# Fitting an antibody to a NIPSNAP family protein

This site poses a problem of mixed chemistry. A loop carrying both positive and negative charges lies beside helices that expose prolines, tyrosines and arginines, so a binder has to accommodate polar and greasy groups together.

The target is a bacterial NIPSNAP family protein, or possibly one domain of it: MFLELRQYTTNPGQRDNWVQFMEETIIPFQVSKGMVIVGSFRGERERPDATQDENQYVWIRRFESESERERLYKAVYQSDEWVNNIAPRIPAMLDRDKIVVTRIEPTAASVIH

The starting binder is an antibody Fv: VH: QVQLVQSGAEVKKPGESVKVSCKASGYKFEDHDIHWVRQAPGQGLEWMGWINAEEGATQYNEKFKGRVTITADKSTSTAYMELSSLRSEDTAVYYCARQNTAFDYWGQGTTVTVSS VL: DIQMTQSPSSLSASVGDRVTITCKASQNINNVLAWYQQKPGKAPKLLISSASSLESGVPSRFSGSGSGTDFTLTISSLQPEDFATYFCQQLLSYPLTFGQGTKVEIK

Structure prediction before any mutation:
């Protein structure tokens, strides 16, 4: 079992649209295929020292094994719904040069597992 | 340094096909979609279609009515556009472009001339 | 399809002038609009994405504004190297579409 920590930077002015798209379309679709989403976060609003927080989005998925991850990735990202209806909308909202993905495991104190 | 390098100019007759290549370098090819755009002499820009470089999914402008086929070869970091049943109005410069948010890098263009 | 209409089709201006080019979308495109510069015989060059975000290496005299359907590219002090044709593009909905272009000529 491991988690994928995914850190995104949205295009200027697009974070609210991206969060809405994640909550209404992407997350429900991925969950319908069997993915487990354990967290979905935006950068803290109104920080006095960080304009980059206006464009930050972070989410976390859990996988039981690499083989499960590969199966779920195929079921989602090779689907007609993803390819034709979801993926084409992403470049308008997200800077794909700034995606960071880190594999992590929970520690004993973690409430996210 | 991101760079897109296209194949050389082509002269064709009506009814023939043309295949233009676009070799990408300076980034991970699979991470960005490749679009094809054409520009007839003295005219504006016309979007032809795109390919997802990782999965091979495509979308096309309906104006080409199934005459355009876009493919990609991840092993050579190269995208291809084939336009069939050429007509004189297909005479244009054909560009490939990488999409991040917008089309941030473009190939140098490939002139295709269709004349009888 | 979303139609993009630029104004003017062409203009002449002097070095140092403030130049404004407009682009109207036939439907709301939020801020999902780019501006390109194209010099004769060259590929287009991206100037601005997301309506107002200046691309790296683009001079600060270029700026973009607008959202929804009405967008503006401004060159605050025209330079000789700004002689070119400018295109807007919407990237919200397929087919992706460009404005017809605005040719800027230096007097």
């Amino acid at each position: 079992m491991f988690l994928e920590l995914r850190q995104y930077t949205t295009n200027p002015g697009q974070r609210d649209n991206w969060v809405q798209f994640m909550e209404e379309t992407i997350i429900p679709f991925q969950v319908s295929k069997g993915m487990v989403i354990v967290g979905s976060f935006r950068g803290e609003r109104e920080r006095p020292d960080a304009t980059q927080d206006e464009n930050q989005y972070v989410w976390i998925r859990r996988f039981e094994s690499e083989s499960e991850r590969e199966r779920l990735y195929k079921a989602v990202y090779q689907s007609d719904e993803w390819v034709n209806n979801i993926a084409p909308r992403i470049p308008a909202m997200l800077d794909r040069d700034k995606i960071v993905v880190t594999r992590i495991e929970p520690t004993a104190a973690s409430v996210i597992h | 340094q991101v760079q897109l390098v296209q194949s050389g100019a082509e002269v064709k007759k009506p009814g023939e096909s043309v295949k233009v290549s676009c070799k990408a370098s300076g980034y991970k090819f699979e991470d960005h979609d490749i679009h094809w755009v054409r520009q007839a002499p003295g005219q504006g820009l016309e979007w032809m279609g795109w390919i997802n470089a990782e999965e091979g999914a495509t979308q096309y402008n309906e104006k080409f009515k199934g005459r355009v086929t876009i493919t990609a070869d991840k092993s050579t970091s190269t995208a291809y556009m084939e336009l069939s049943s050429l007509r004189s109005e297909d005479t244009a410069v054909y560009y490939c472009a990488r999409q991040n948010t917008a089309f941030d890098y473009w190939g140098q263009g490939t002139t295709v001339t269709v004349s009888s | 399809d979303i139609q993009m209409t630029q104004s003017p089709s062409s203009l002449s201006a002097s070095v140092g002038d403030r130049v404004t080019i407009t682009c109207k979308a036939s439907q709301n495109i939020n801020n999902v609009l780019a501006w390109y510069q194209q010099k004769p015989g060259k590929a287009p060059k991206l100037l601005i994405s997301s309506a107002s975000s200046l691309e790296s290496g683009v001079p600060s005299r270029f700026s973009g504004s607008g959202s929804g359907t009405d967008f503006t590219l401004t060159i605050s002090s025209l330079q000789p190297e700004d002689f070119a044709t400018y295109f807007c593009q919407q990237l919200l909905s397929y087919p992706l579409t460009f404005g017809q272009g605005t040719k800027v000529e230096i007097k």

All structures and changes in binding here come from computation, not experiment. H: and L: mark the antibody's heavy and light chains, each numbered sequentially, and target residues have no prefix. Each mutant is built on and compared with the working design, the best so far.

## H:T58K

H:T58, in CDR-H2, has no stable contact with the target. Does lysine here compromise binding?

Result: No, a large improvement is predicted, and the replacement is kept.

The lysine only grazes V83, but the antibody shifts position. H:E54 gains a salt bridge to R69, H:D31 meets I99 and H:W50 meets A87, while the H:D33 bridge to R96 and some packing are lost. The benefit probably comes from this repositioning.

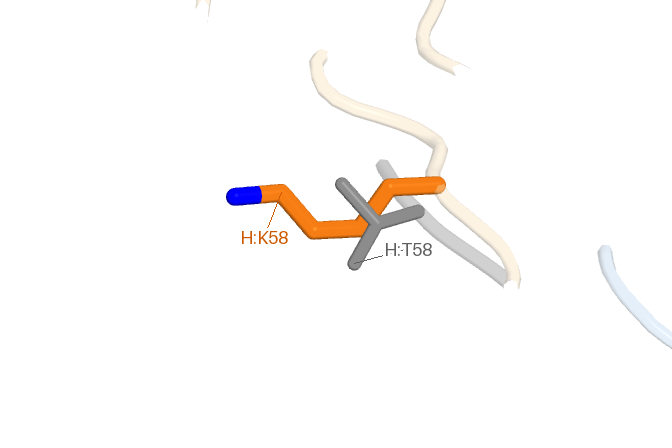
H:T58K with the old binder laid onto the new pose, old side chain gray and new one orange; target residues, blue in close-ups, are too distant to appear. Throughout, dashed lines are the polar contacts of just the one model drawn; a bond that most other predictions lack is treated as absent in the text.

## H:D31H

H:D31, in CDR-H1, rests against I99 and hydrogen-bonds to R96 through its own backbone. Could histidine weaken the interaction?

Result: Unlikely; it is predicted to strengthen it, and joins the working design.

The contacts are unchanged, so they do not explain the gain. A largely neutral ring may suit the hydrophobic I99 better than a carboxylate does.

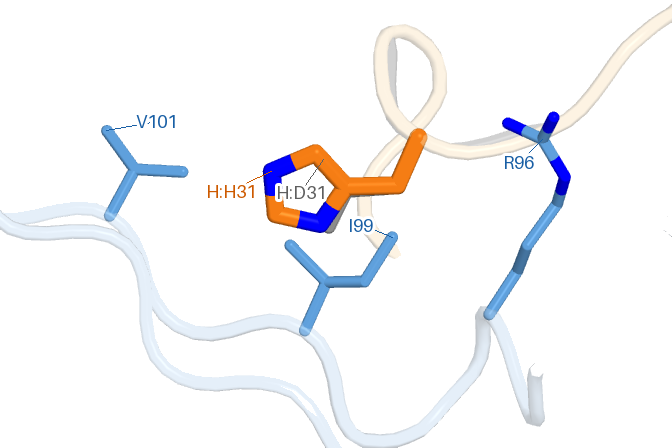
H:D31H beside R96, I99 and V101.

## L:L92Y

L:L92, in CDR-L3, brushes P88. Would tyrosine hold the target more firmly?

Result: No, about as firmly by prediction, so leucine stays.

Tyrosine also just brushes P88, and its ring apparently finds nothing more to engage.

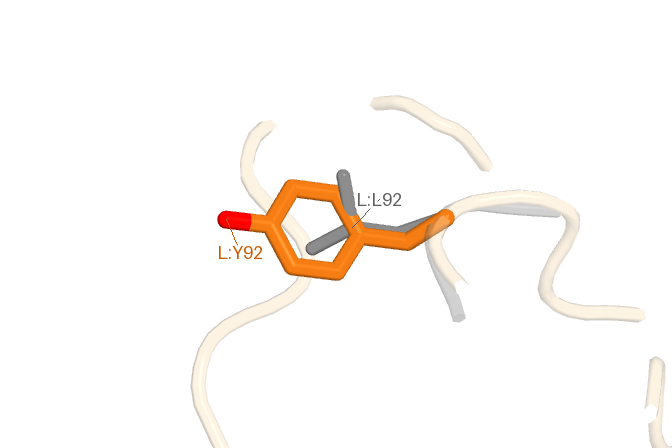
L:L92Y, with no target residue near enough to draw.

## H:H32W

H:H32, in CDR-H1, lies against R96 and D97 and hydrogen-bonds to D97. Does tryptophan weaken or strengthen the association?

Result: It greatly weakens the predicted association and is dropped.

Tryptophan keeps those contacts, but H:R98 loses its bridge to D97, H:Q99 leaves P91 and H:E54 trades R69 for R6. New bonds elsewhere do not compensate. The larger ring may displace its neighbours.

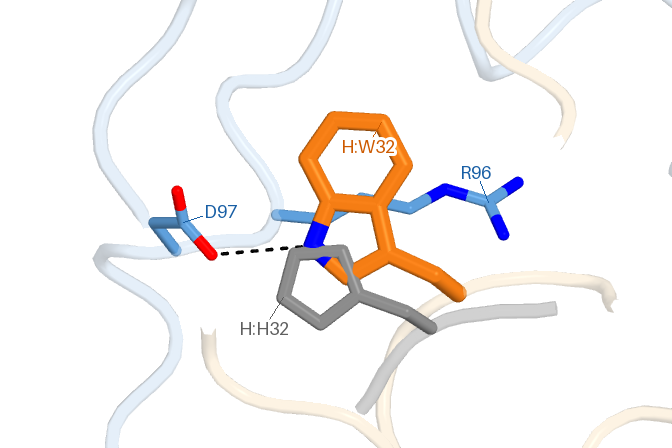
H:H32W beside R96 and D97.

## H:T101V

H:T101, in CDR-H3, hydrogen-bonds to N11 and the backbone of P91. With valine here, would the antibody lose grip?

Result: Yes, its grip is expected to loosen, so threonine stays.

Valine has a similar shape but no hydroxyl, and merely skims both partners. Neighbouring H:N100 also loses bonds to D95 and R96. The hydroxyl probably helps anchor this loop.

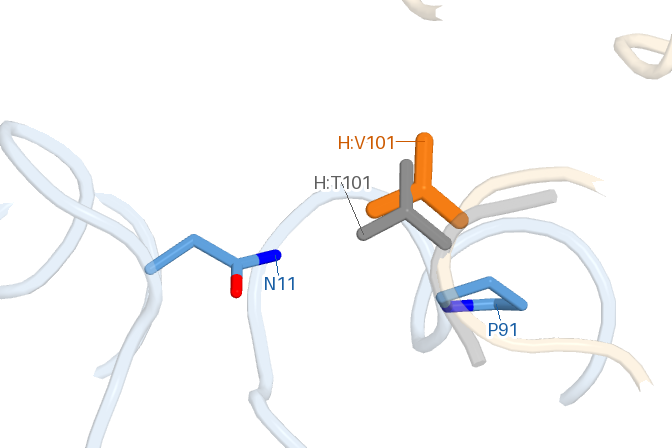
H:T101V beside N11 and P91.

## H:R98L

H:R98, in CDR-H3, forms a salt bridge with D97. Does leucine compromise binding?

Result: Yes, predicted binding falls, and arginine stays.

Leucine makes no lasting target contact, and the links from H:H32, H:Q99 and H:T101 thin out. Arginine probably both pairs with D97 and offsets the nearby negative charge of H:D104.

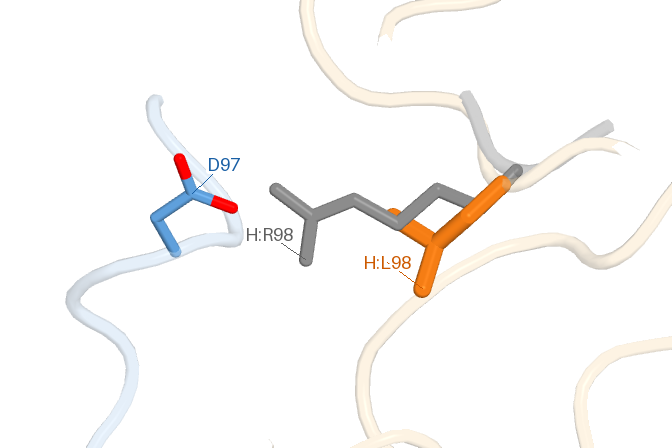
H:R98L beside D97.

## H:N52H

H:N52, in CDR-H2, lightly touches R96. Could histidine weaken the interaction?

Result: Unlikely; predicted binding stays similar, and the working design is unchanged.

Histidine has no persistent target contact. H:D33 regains its bridge to R96 while H:H31 loses its backbone bond to that residue, which may be an even trade.

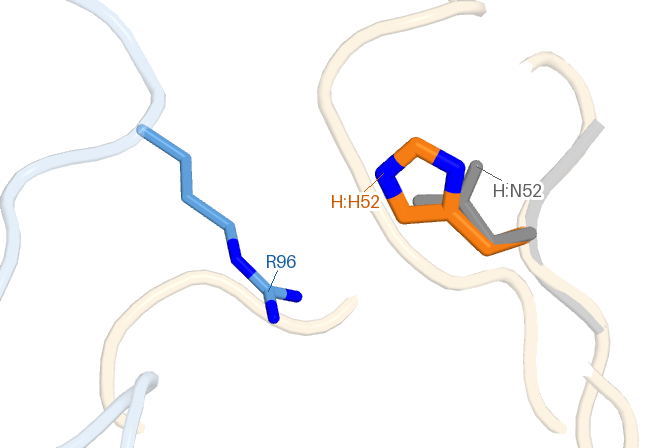
H:N52H near R96.

## H:H32D

H:H32 contacts R96 and D97, with a hydrogen bond to the latter. Would aspartate leave the target more firmly bound?

Result: No, less firmly in the model, so histidine stays.

Aspartate still meets R96 and bonds to the D97 backbone, but it brings negative charge close to D97. H:N100 loses bonds to both residues. Repulsion is the likely cost.

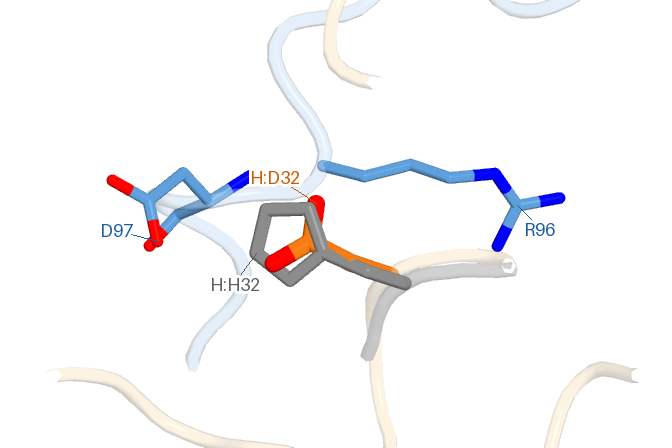
H:H32D beside R96 and D97.

## H:N52D

H:N52 makes only glancing contact with R96. Does aspartate weaken or strengthen the association?

Result: It is predicted to weaken it sharply and is dropped.

Aspartate does not engage the target, and the exchange of bonds at R96 mirrors that seen with histidine, so contacts do not explain the difference. Another negative charge may be unwelcome among H:D33, H:E54 and H:E55.

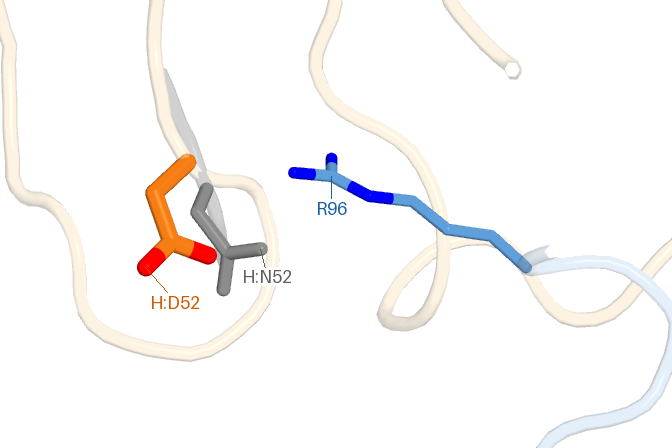
H:N52D near R96.

## H:N52H + L:V32E + L:L92Y

H:N52 grazes R96, L:L92 grazes P88, and L:V32, in CDR-L1, now has no stable contact. With all three replaced, would the antibody lose grip?

Result: No, its predicted grip tightens, and all three are carried forward.

L:E32 forms a salt bridge with R89 and rests against A92. L:Y92 lies against R89 and bonds to it through its own backbone. H:H52 grazes R96, and the H:D33 bridge returns as the H:H31 backbone bond goes. Engaging R89 plausibly explains the gain. The other two replacements were neutral alone, but L:V32E is never tested separately, so the credit belongs to the combination.

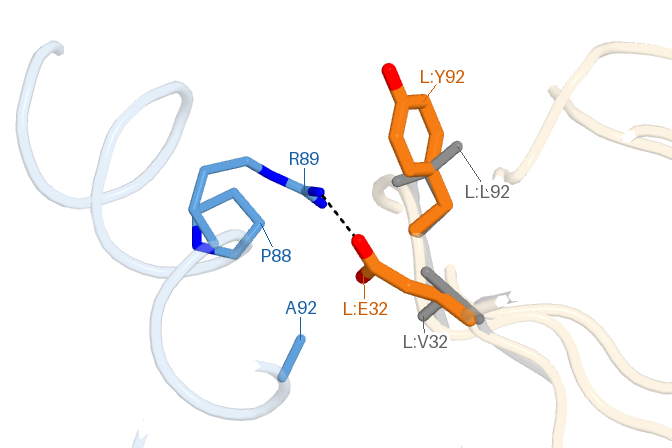
L:V32E and L:L92Y with P88, R89 and A92.

## H:A57L + H:K58Y + L:Y94R

H:A57 sits against Y77, H:K58 brushes V83, and L:Y94, in CDR-L3, rests on P88. Do these replacements compromise binding?

Result: Yes, severely by prediction, and none is kept.

The antibody cannot be placed reliably, so new contacts are unknown. Crowding at Y77 or losing the aromatic partner of P88 could contribute, but no single replacement can be blamed.

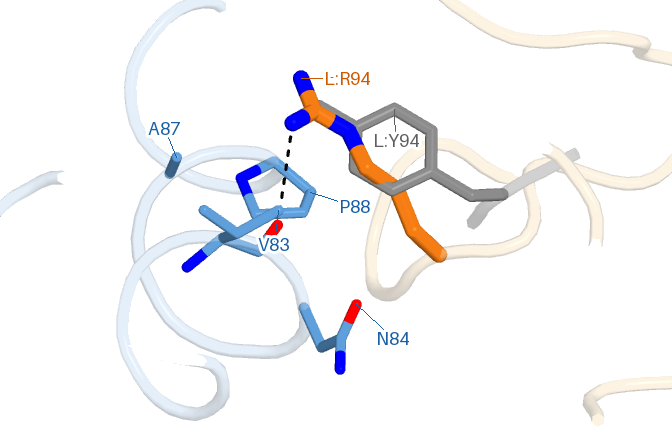
L:Y94R with V83, N84, A87 and P88.

## H:H52Q + H:R98H + L:E32Y

H:H52 grazes R96, H:R98 pairs with D97, and L:E32 pairs with R89 while touching A92. Could this set weaken the interaction?

Result: Yes, it is expected to weaken it greatly and is dropped.

No trustworthy binding geometry emerges. Removing the charged partners of both D97 and R89 is a plausible cause, though the effects cannot be separated.

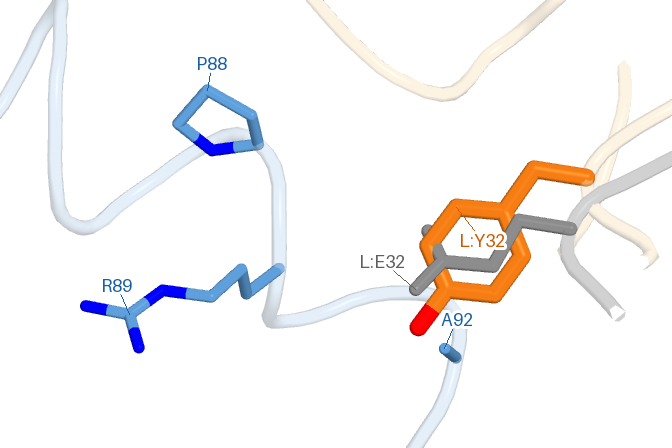
L:E32Y with P88, R89 and A92.

## H:H31D

H:H31 now rests against I99 and hydrogen-bonds to its backbone. Would restoring aspartate hold the target more firmly?

Result: No, far less firmly by prediction, so histidine stays.

The placement of the antibody becomes uncertain. Histidine is favored in both backgrounds, perhaps because it covers I99 and can donate a hydrogen bond, which a charged aspartate side chain cannot.

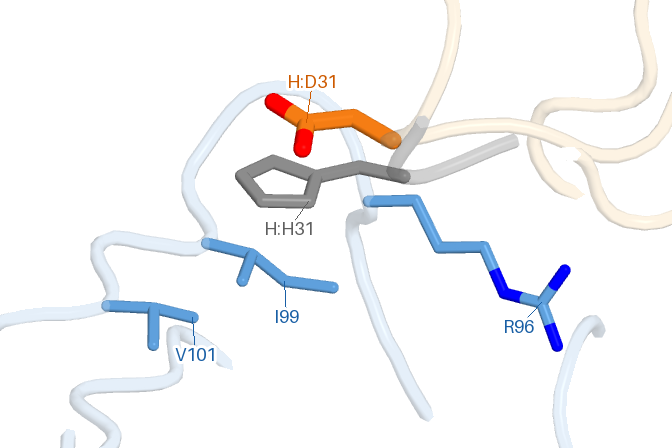
H:H31D laid onto the earlier design's pose, with R96, I99 and V101.

## H:N100Y

H:N100, in CDR-H3, hydrogen-bonds to D95, D97 and the backbone of R96. Does tyrosine weaken or strengthen the association?

Result: It greatly weakens modelled binding and is dropped.

Of those partners, tyrosine keeps only D95. Contacts with I99, A87 and R69 also rearrange or vanish. A compact amide probably fits this polar loop in a way a bulky ring cannot.

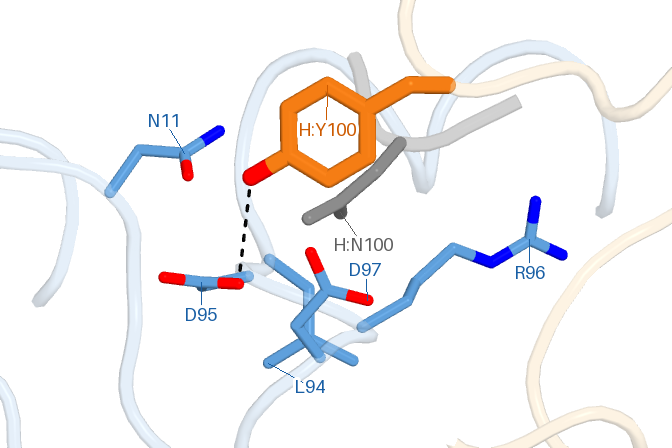
H:N100Y with N11, L94, D95, R96 and D97.

## L:L91D

L:L91, in CDR-L3, lightly touches P88 and R89. With aspartate here, would the antibody lose grip?

Result: Yes, the computed grip loosens, so leucine stays.

Aspartate grazes P88 without pairing with R89, and both L:E32 and L:Y92 lose their hold on that arginine. Leucine may support those residues, or the added charge may repel L:E32.

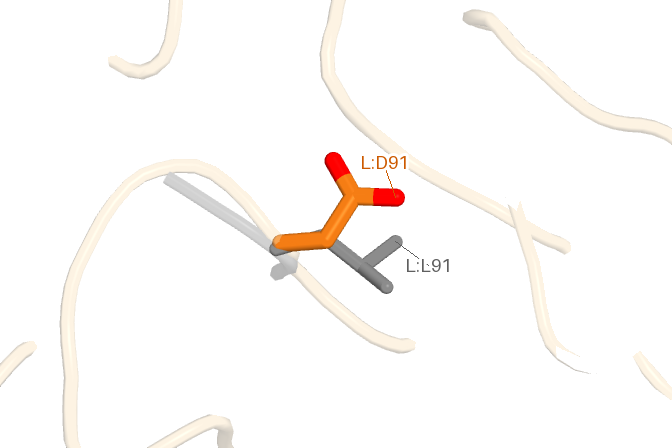
L:L91D, with no target residue near enough to draw.

## What this target wants

The best design carries H:D31H + H:N52H + H:T58K + L:V32E + L:L92Y. It is predicted to bind far better than the start, with a confidently modelled interface.

Its sequence is: VH: QVQLVQSGAEVKKPGESVKVSCKASGYKFEHHDIHWVRQAPGQGLEWMGWIHAEEGAKQYNEKFKGRVTITADKSTSTAYMELSSLRSEDTAVYYCARQNTAFDYWGQGTTVTVSS VL: DIQMTQSPSSLSASVGDRVTITCKASQNINNELAWYQQKPGKAPKLLISSASSLESGVPSRFSGSGSGTDFTLTISSLQPEDFATYFCQQLYSYPLTFGQGTKVEIK

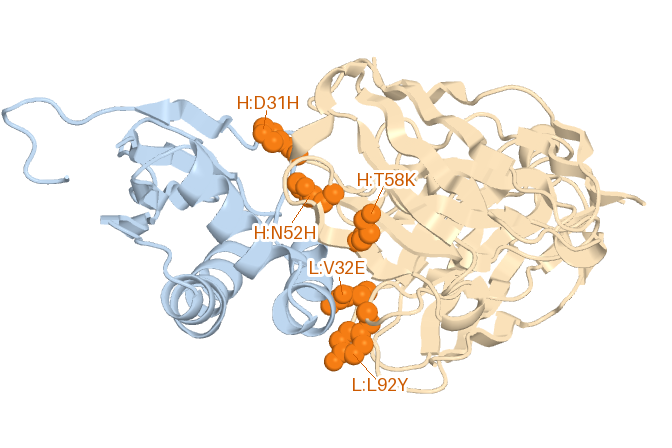
The final complex, with the target pale blue, the binder pale orange and the changed side chains as orange spheres.

The predictions favor a precise polar fit to the D95–D97 loop: histidine at H:32, a positive arginine at H:98 and a compact amide at H:100. Beside these, they favor a hydroxyl at H:101 for N11 and P91, and histidine at H:31 for I99.

Along the helices, they favor an acid at L:32 together with tyrosine at L:92 around R89, and lysine at H:58, apparently for its effect on the pose. H:E54 meets R69 and L:Y94 meets P88, though neither is tested alone.

They disfavor large aromatics at H:32 and H:100, hydrophobic substitutes at H:98 and H:101, and aspartate at H:31, H:32, H:52 and L:91. A nearby target arginine is not, by itself, a reason to add an acid.